A binder to the TusC homolog of Vibrio vulnificus must cover a chemically mixed surface. Leucines and aromatic rings lie on a sheet flanked by helices, interspersed with charged and polar groups that need new partners wherever water is displaced. The starting design is a 68-residue minibinder with three helices. All structures and binding changes described here are computed, with none measured in the laboratory.

Target: MSQLTYLFRTAPHSHSSGREGVDALLAASAYCEAISVVFIGDGVYQLLAGQQTASILCKDYAPMFKLFDLYDIEHVYVCQQSLQQRGLTSEDLLIEVEVVDTAQLQGVLHNSAQLLSF

Starting binder: SSDEDAVEVFLELFEKNGGGDEEQFIRRLKKNQEDGMKELKPILPEEDLDDLTRSFYSAVKEFRERLN

Structure prediction before any mutation:
Amino acid sequence: MSQLTYLFRTAPHSHSSGREGVDALLAASAYCEAISVVFIGDGVYQLLAGQQTASILCKDYAPMFKLFDLYDIEHVYVCQQSLQQRGLTSEDLLIEVEVVDTAQLQGVLHNSAQLLSF
Amino acid sequence: SSDEDAVEVFLELFEKNGGGDEEQFIRRLKKNQEDGMKELKPILPEEDLDDLTRSFYSAVKEFRERLN
């Protein structure tokens, strides 16, 4: 049983790779039994509630993260340090997540058989 | 296997892009991965970074083989 981890690390309006990552994640849910998702750095901004202000200029893909529950994504992790550095808490986010410290994050990534960054 | 899972993801993404320029698609995958590894460098031991990098390139190699 392999574990596939998706890493989201960029702000929603700065790069189109986040949309590709969501598309990949939803497509993979049909093939993979052990999918984890990790948000670090500016990637945490992709999960902000009310980030519709993430520019009319970008196609708004933030609502697609709400589909994770529908697709039974096993774990959604968010880096605690990344939230704290940005003045955020898990209550600011669109979906329920597991907030992890650095040691927990190291464990998650150490146990990943494959990691795909978007 | 984890290679097979990643290859299926690459195939689905490639198809969603309408197929076409395989090498441009692979360059984009590699760029995103390299940037991700760079961001993880202060977090992970070098051995873990190396393992993830090898696993990724193995999946890319198999993806290319599946397209040819």

Each candidate carries mutations in the binder and is compared with the template, the best design up to that point.

## Candidate 1

V9T, N32I and S55A, placed together in the starting design, shift predicted binding very unfavorably. Originally, V9 in helix 1 packs against target A24, A28 and L116, while N32 in helix 2 and S55 in helix 3 make backbone hydrogen bonds across the interface. The variant has no reliable pose, so the cause cannot be located.

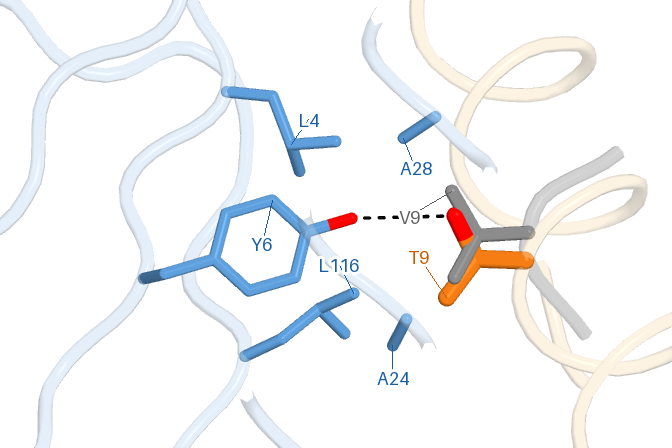
V9T, with the old side chain in gray, the new one in orange, and target residues including A24, A28 and L116 in blue. The close-ups each come from a single predicted structure, whose polar contacts are dashed; some don't hold up in repeat predictions, and the text doesn't count them.

## Candidate 2

Taken together, E12Y, G36T and E39M appear to favor binding in the prediction. In helix 2, G36 hardly reaches the target, whereas threonine packs against and hydrogen-bonds to target R9 and S117, plausibly filling a polar gap. M39 keeps the contact with that arginine. In helix 1, Y12 exchanges the glutamate's contacts with target A27 and Y31 for packing on D23 and A24. All three mutations enter the template.

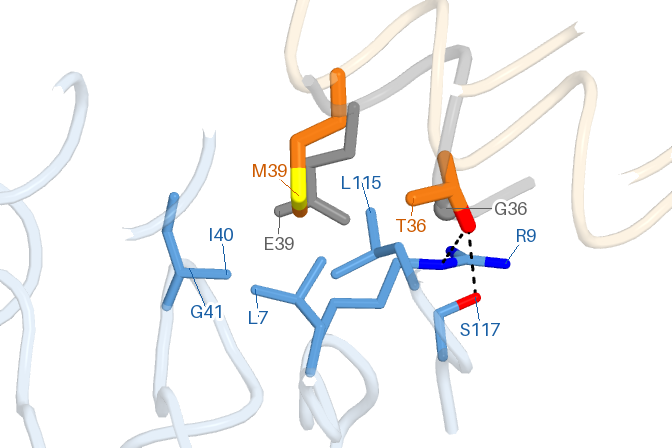
G36T and E39M beside target R9, I40 and S117.

## Candidate 3

The model indicates that D5N, Y12F and S55H weaken the interface. N5 largely withdraws from target C32, and H55 bonds to the backbone of target A113 but loses serine's bond to Q114. F12 retains the ring's packing and adds target A27, so the losses at binder positions 5 and 55 are the more visible suspects.

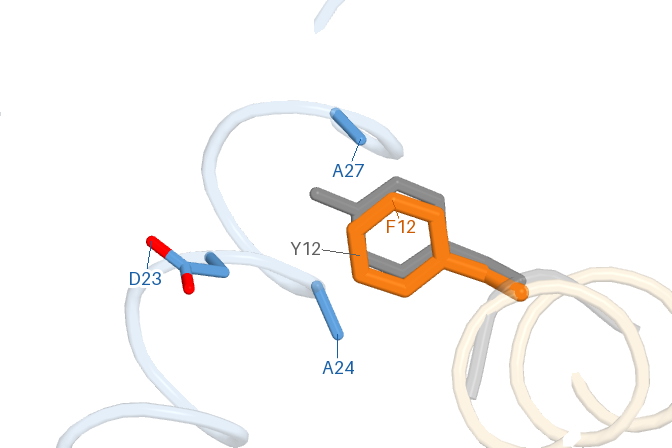
Y12F beside target D23, A24 and A27.

## Candidate 4

In silico, the affinity of the N32M, D48W and S55K variant declines relative to the template. M32 packs on target F118 but cannot reproduce asparagine's hydrogen bonds to R9 and S117. In helix 3, W48 gives up a hydrogen bond to target H110, while K55 finds the backbone of target S112. The added packing may not repay the lost polar bonds.

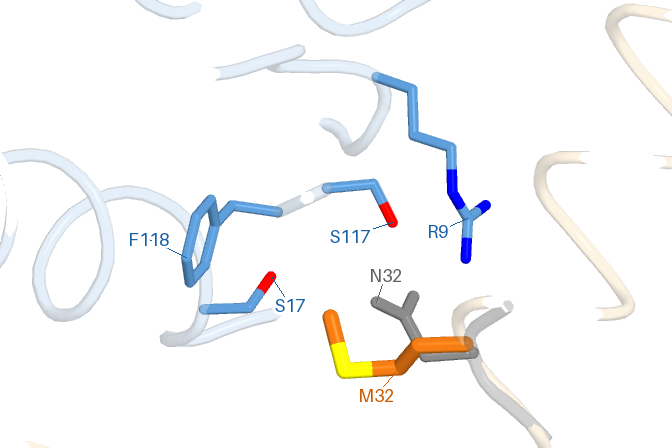
N32M among target R9, S117 and F118.

## Candidate 5

Engineered into the template, A6L, L52E and A59I greatly loosen predicted binding. L6 adds contact with target L4, and position 59 remains peripheral. E52 hydrogen-bonds to the backbone of target L115, but puts a carboxylate against the side chain where leucine previously packed. Stripping water from that charge is a likely cost.

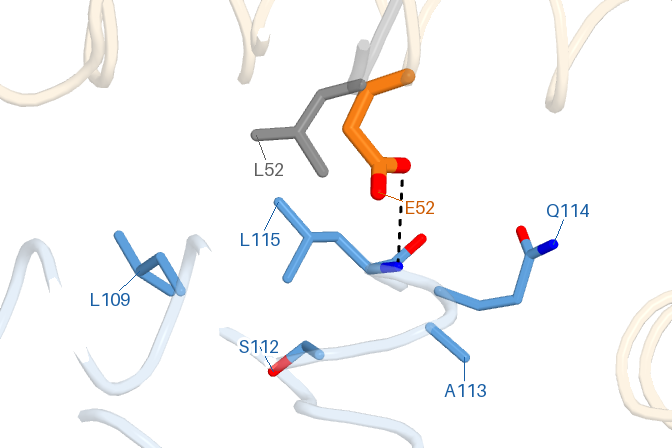
L52E beside target L109, Q114 and L115.

## Candidate 6

L13K and D48E, placed in the template, shift computed binding unfavorably. L13 in helix 1 packs on target E20 and F118, whereas lysine only grazes the glutamate and forms no salt bridge. E48 preserves the contacts with target H110, which points toward lost hydrophobic packing, including that of binder L40 on target L109.

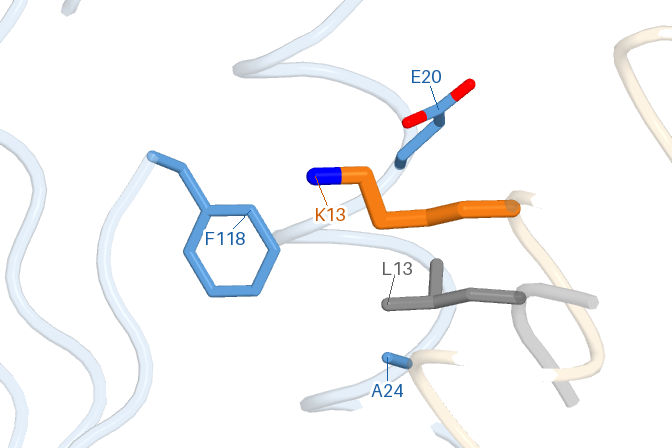
L13K near target E20, A24 and F118.

## Candidate 7

As a pair, E8K and F10Y appear binding-neutral in the model and are not retained. Position 8 only brushes target Y31 with either charge, and both rings at position 10 pack on target L116.

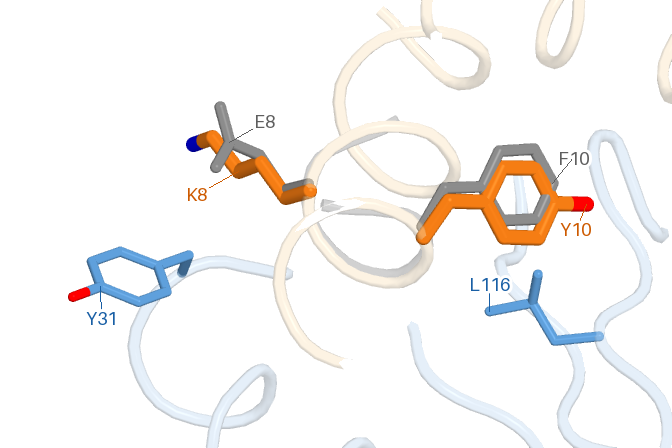
F10Y and E8K near target L116 and Y31.

## Candidate 8

According to the model, S2L, A6N and L44G severely weaken the interface. In the template, S2 and A6 rest against target Q114, and L44, in the loop after helix 2, packs on target Q106 and L109. Glycine removes that side chain and adds flexibility, although without a dependable pose its share of the loss is unknown.

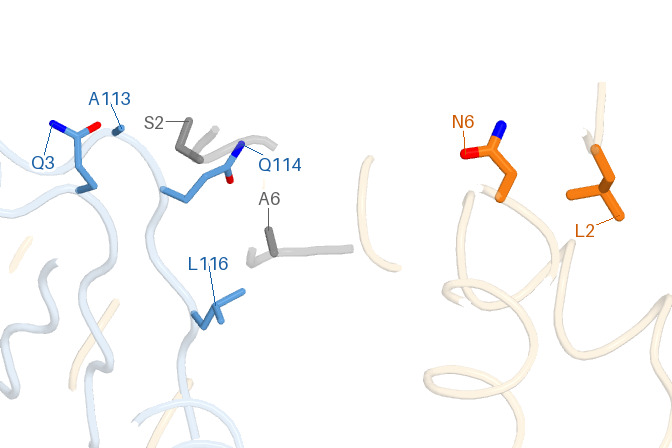
A6N and S2L, laid onto the earlier design's pose, near target A113, Q114 and L116.

## Candidate 9

The computed affinity of the L13R, T36Y and L52H variant falls far below the template's, and no convincing pose emerges. The leucines that covered target F118 and L115 both become polar, while a large ring replaces the compact threonine beside target R9 and S117. Lost packing and crowding are both possible causes.

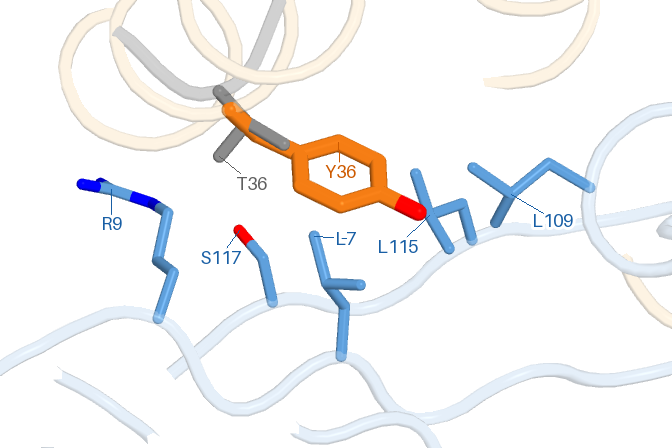
T36Y, laid onto the earlier design's pose, near target L7, R9 and S117.

## Candidate 10

Introduced into helix 2, M37E and M39I loosen predicted binding. E37 loses methionine's marginal contact with target L115, and I39 still packs on target R9. Neighboring binder L40 disengages from target L109, perhaps reflecting a small shift of the helix, but the contacts explain little more.

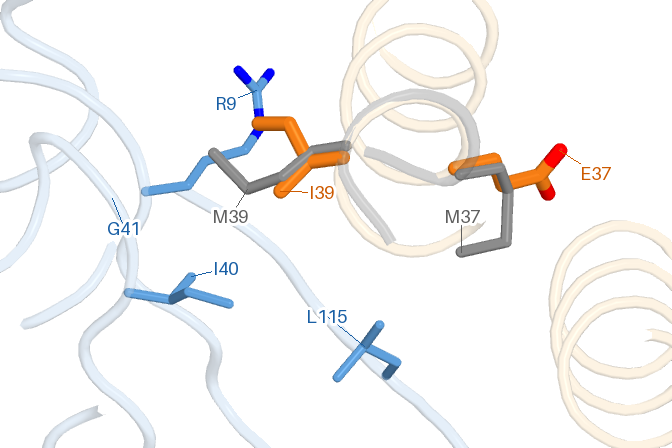
M39I and M37E near target R9, I40 and L115.

## Candidate 11

D3G, K16A and N17D leave predicted binding about where it was, and the template stands. The variant forfeits the hydrogen bond from D3 to target Q114 and the salt bridge from K16 to target D23, while D17 makes no persistent contact. These bonds at the ends of helix 1 may contribute little because water competes for them.

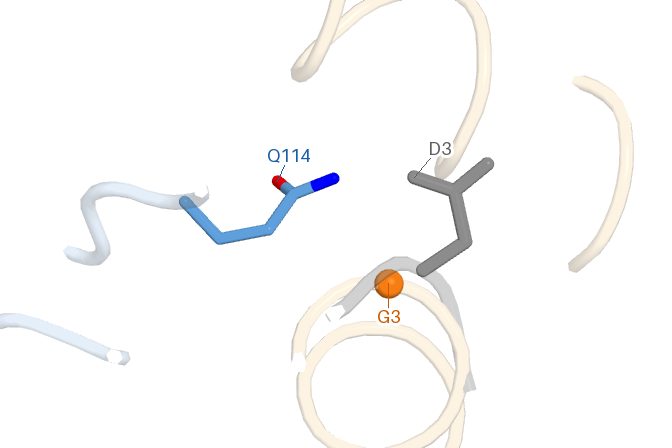
D3G beside target Q114.

## Candidate 12

In combination, E8R and N17Y appear to favor computed binding. Both positions previously made only glancing contact. R8 now packs on target Y31, while Y17 packs on target E20 and hydrogen-bonds to D23, which also gains a bond from binder Y12. Longer side chains seem to extend the interface at both ends, and the pair joins the template.

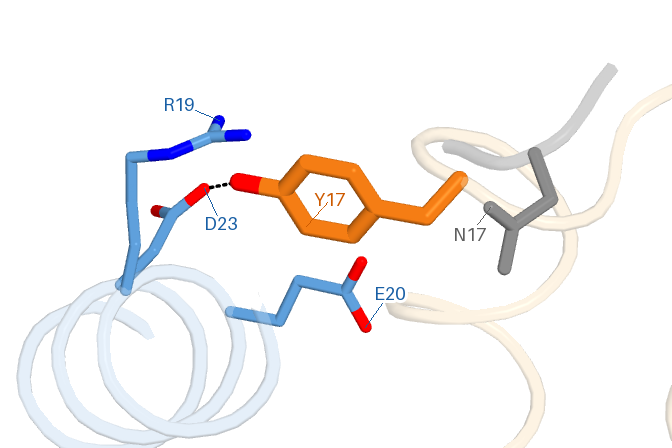
N17Y beside target R19, E20 and D23.

## Candidate 13

The model finds that T36D, I43F and F56H weaken the interface. D36 forms a salt bridge with target R9, F43 adds packing on target I40 and T102, and position 56 stays marginal. However, threonine's packing disappears, as do hydrogen bonds from binder N32 to target R9 and S117. Disturbing this network may outweigh the new contacts.

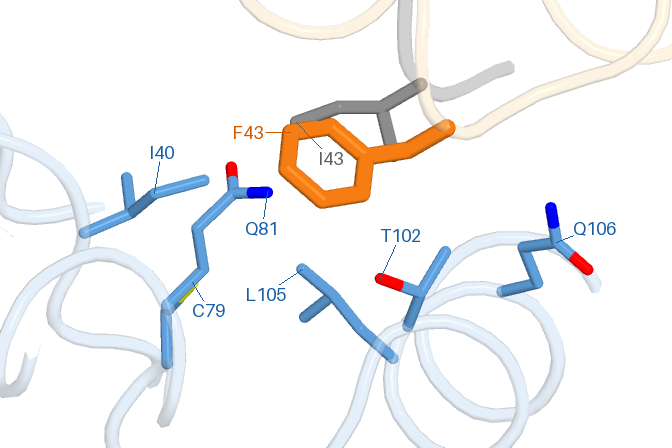
I43F among target I40, T102, L105 and Q106.

## Candidate 14

In silico, affinity drops sharply with M39K and S55Y, and the pose becomes uncertain. Lysine would place a positive charge beside target R9, where methionine packs. Tyrosine may be too bulky for serine's close approach to the backbone at target A113 and Q114.

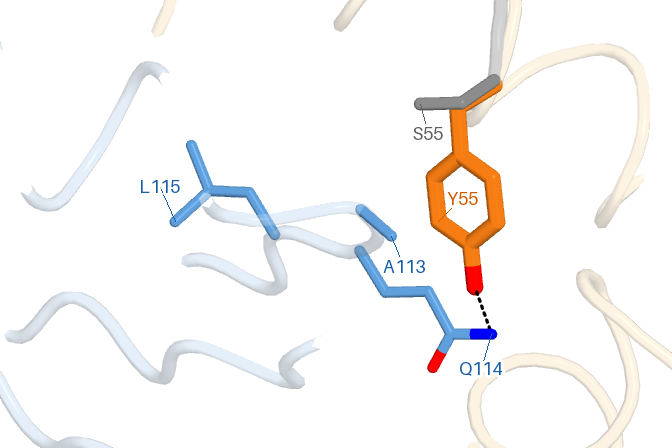
S55Y near target A113, Q114 and L115.

## Candidate 15

Built into the template, K16H and N32H loosen modelled binding. H16 loses the salt bridge to target D23, and H32 retains a bond to target R9 but none to S117. Since candidate 11 tolerates losing that salt bridge, position 32 is the likelier cause.

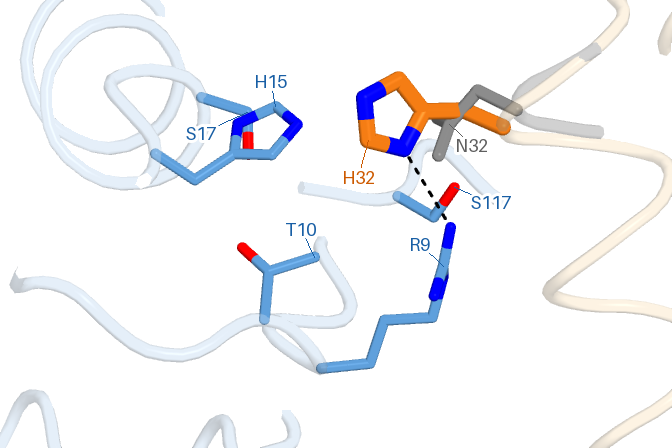
N32H near target R9, H15 and S117.

## Candidate 16

V9S, placed alone in the template, shifts predicted binding favorably. Valine packs on target L116, whereas serine hydrogen-bonds to target Y6 and Y31. A small hydroxyl evidently suits these tyrosines, even amid nonpolar neighbors, and the mutation is carried forward. Threonine also has a hydroxyl, but its accompanying mutations in candidate 1 prevent a fair comparison.

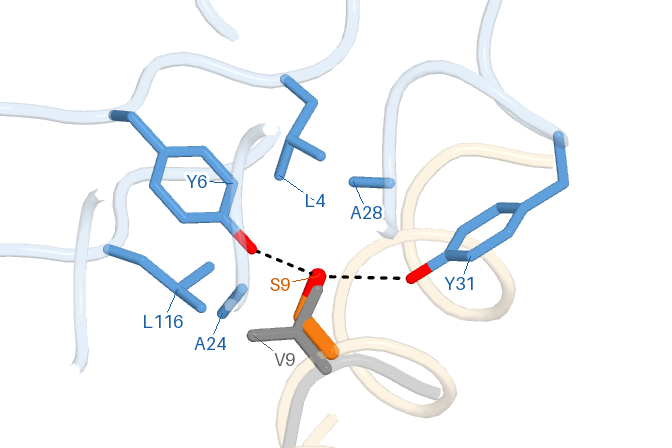
V9S among target Y6, Y31 and L116.

## Candidate 17

Taken on its own, A6L appears binding-neutral in the prediction and is not adopted. Leucine adds packing on target L116 and a backbone hydrogen bond with Q114, but binder D3 and S55 lose their bonds to that glutamine. This tolerance suggests that the other mutations drive the decline in candidate 5, although the templates differ.

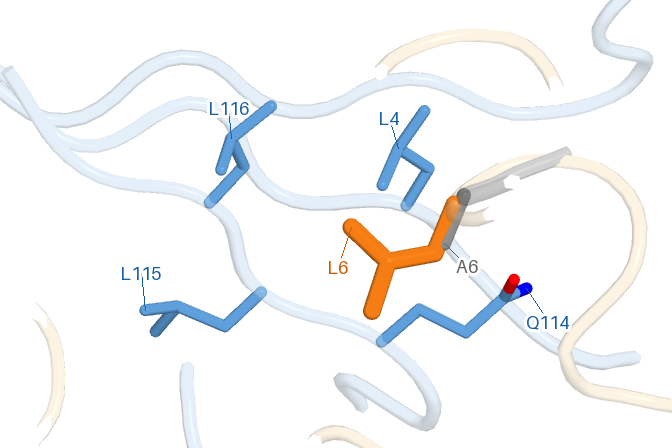
A6L beside target L4, Q114 and L116.

## Candidate 18

The model reports that L13M and D48H weaken the interface. M13 keeps target A24 and F118 but loses E20. H48 trades the hydrogen bond to target H110 for contacts with L109, from which binder L40 disengages. Either change could loosen the fit.

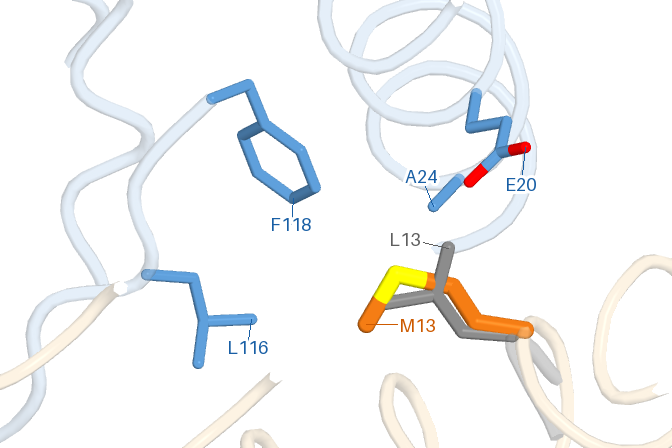
L13M among target E20, A24 and F118.

## Candidate 19

With A6R and L52E, computed affinity declines steeply and no credible pose remains. A long cation replaces the alanine against target Q114, and an anion replaces the leucine on target L115. The recurrence of L52E in a large loss implicates it without isolating it.

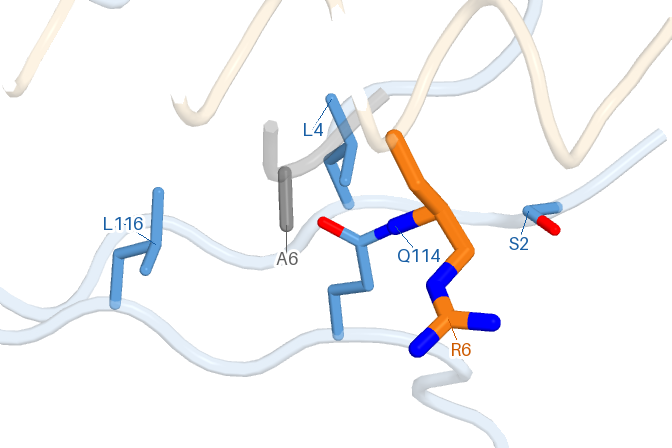
A6R near target L4, Q114 and L116.

## What the target favors

The best design is candidate 16, which combines E8R, V9S, E12Y, N17Y, G36T and E39M. Its interface is confidently modelled, and its predicted binding far exceeds that of the starting design.

Final binder: SSDEDAVRSFLYLFEKYGGGDEEQFIRRLKKNQEDTMKMLKPILPEEDLDDLTRSFYSAVKEFRERLN

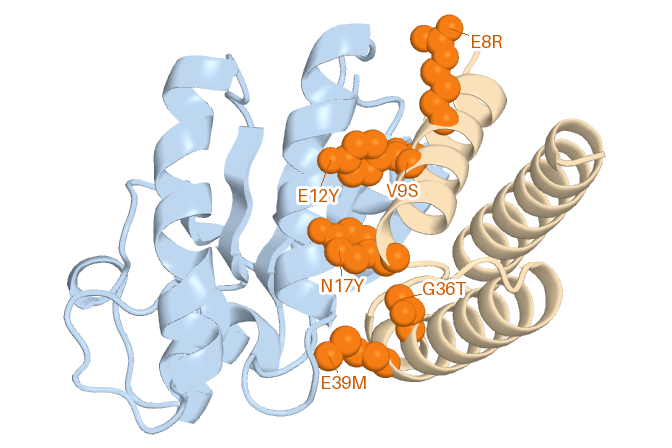
The final complex, with the target in pale blue, the binder in pale orange and side chains that differ from the start as orange spheres.

The predictions favor compact polar side chains at the target's hydrogen-bonding sites: binder S9 for target Y6 and Y31, and binder N32 and T36 for target R9 and S117. In helix 3, the best design keeps D48 against target H110 and S55 against the backbone at target A113 and Q114. Only the gain from V9S is isolated, so the other preferences are inferred from combinations.

Around these bonds, the predictions favor hydrophobic cover: binder L13 on target F118, L52 on target L115, M39 beside target R9, and L40, I43 and L44 along the helix bearing target L105 and L109. Long side chains extend helix 1's reach, with binder Y12 and Y17 bonding to target D23 and binder R8 lying on target Y31. Binder positions 3, 10 and 16 seem more permissive, and position 6 accepts alanine or leucine.

The changes to avoid, as far as the predictions show, are charges in place of binder L13 or L52, bulky residues at positions 36 and 55, and substitutions that break the hydrogen bonds of N32.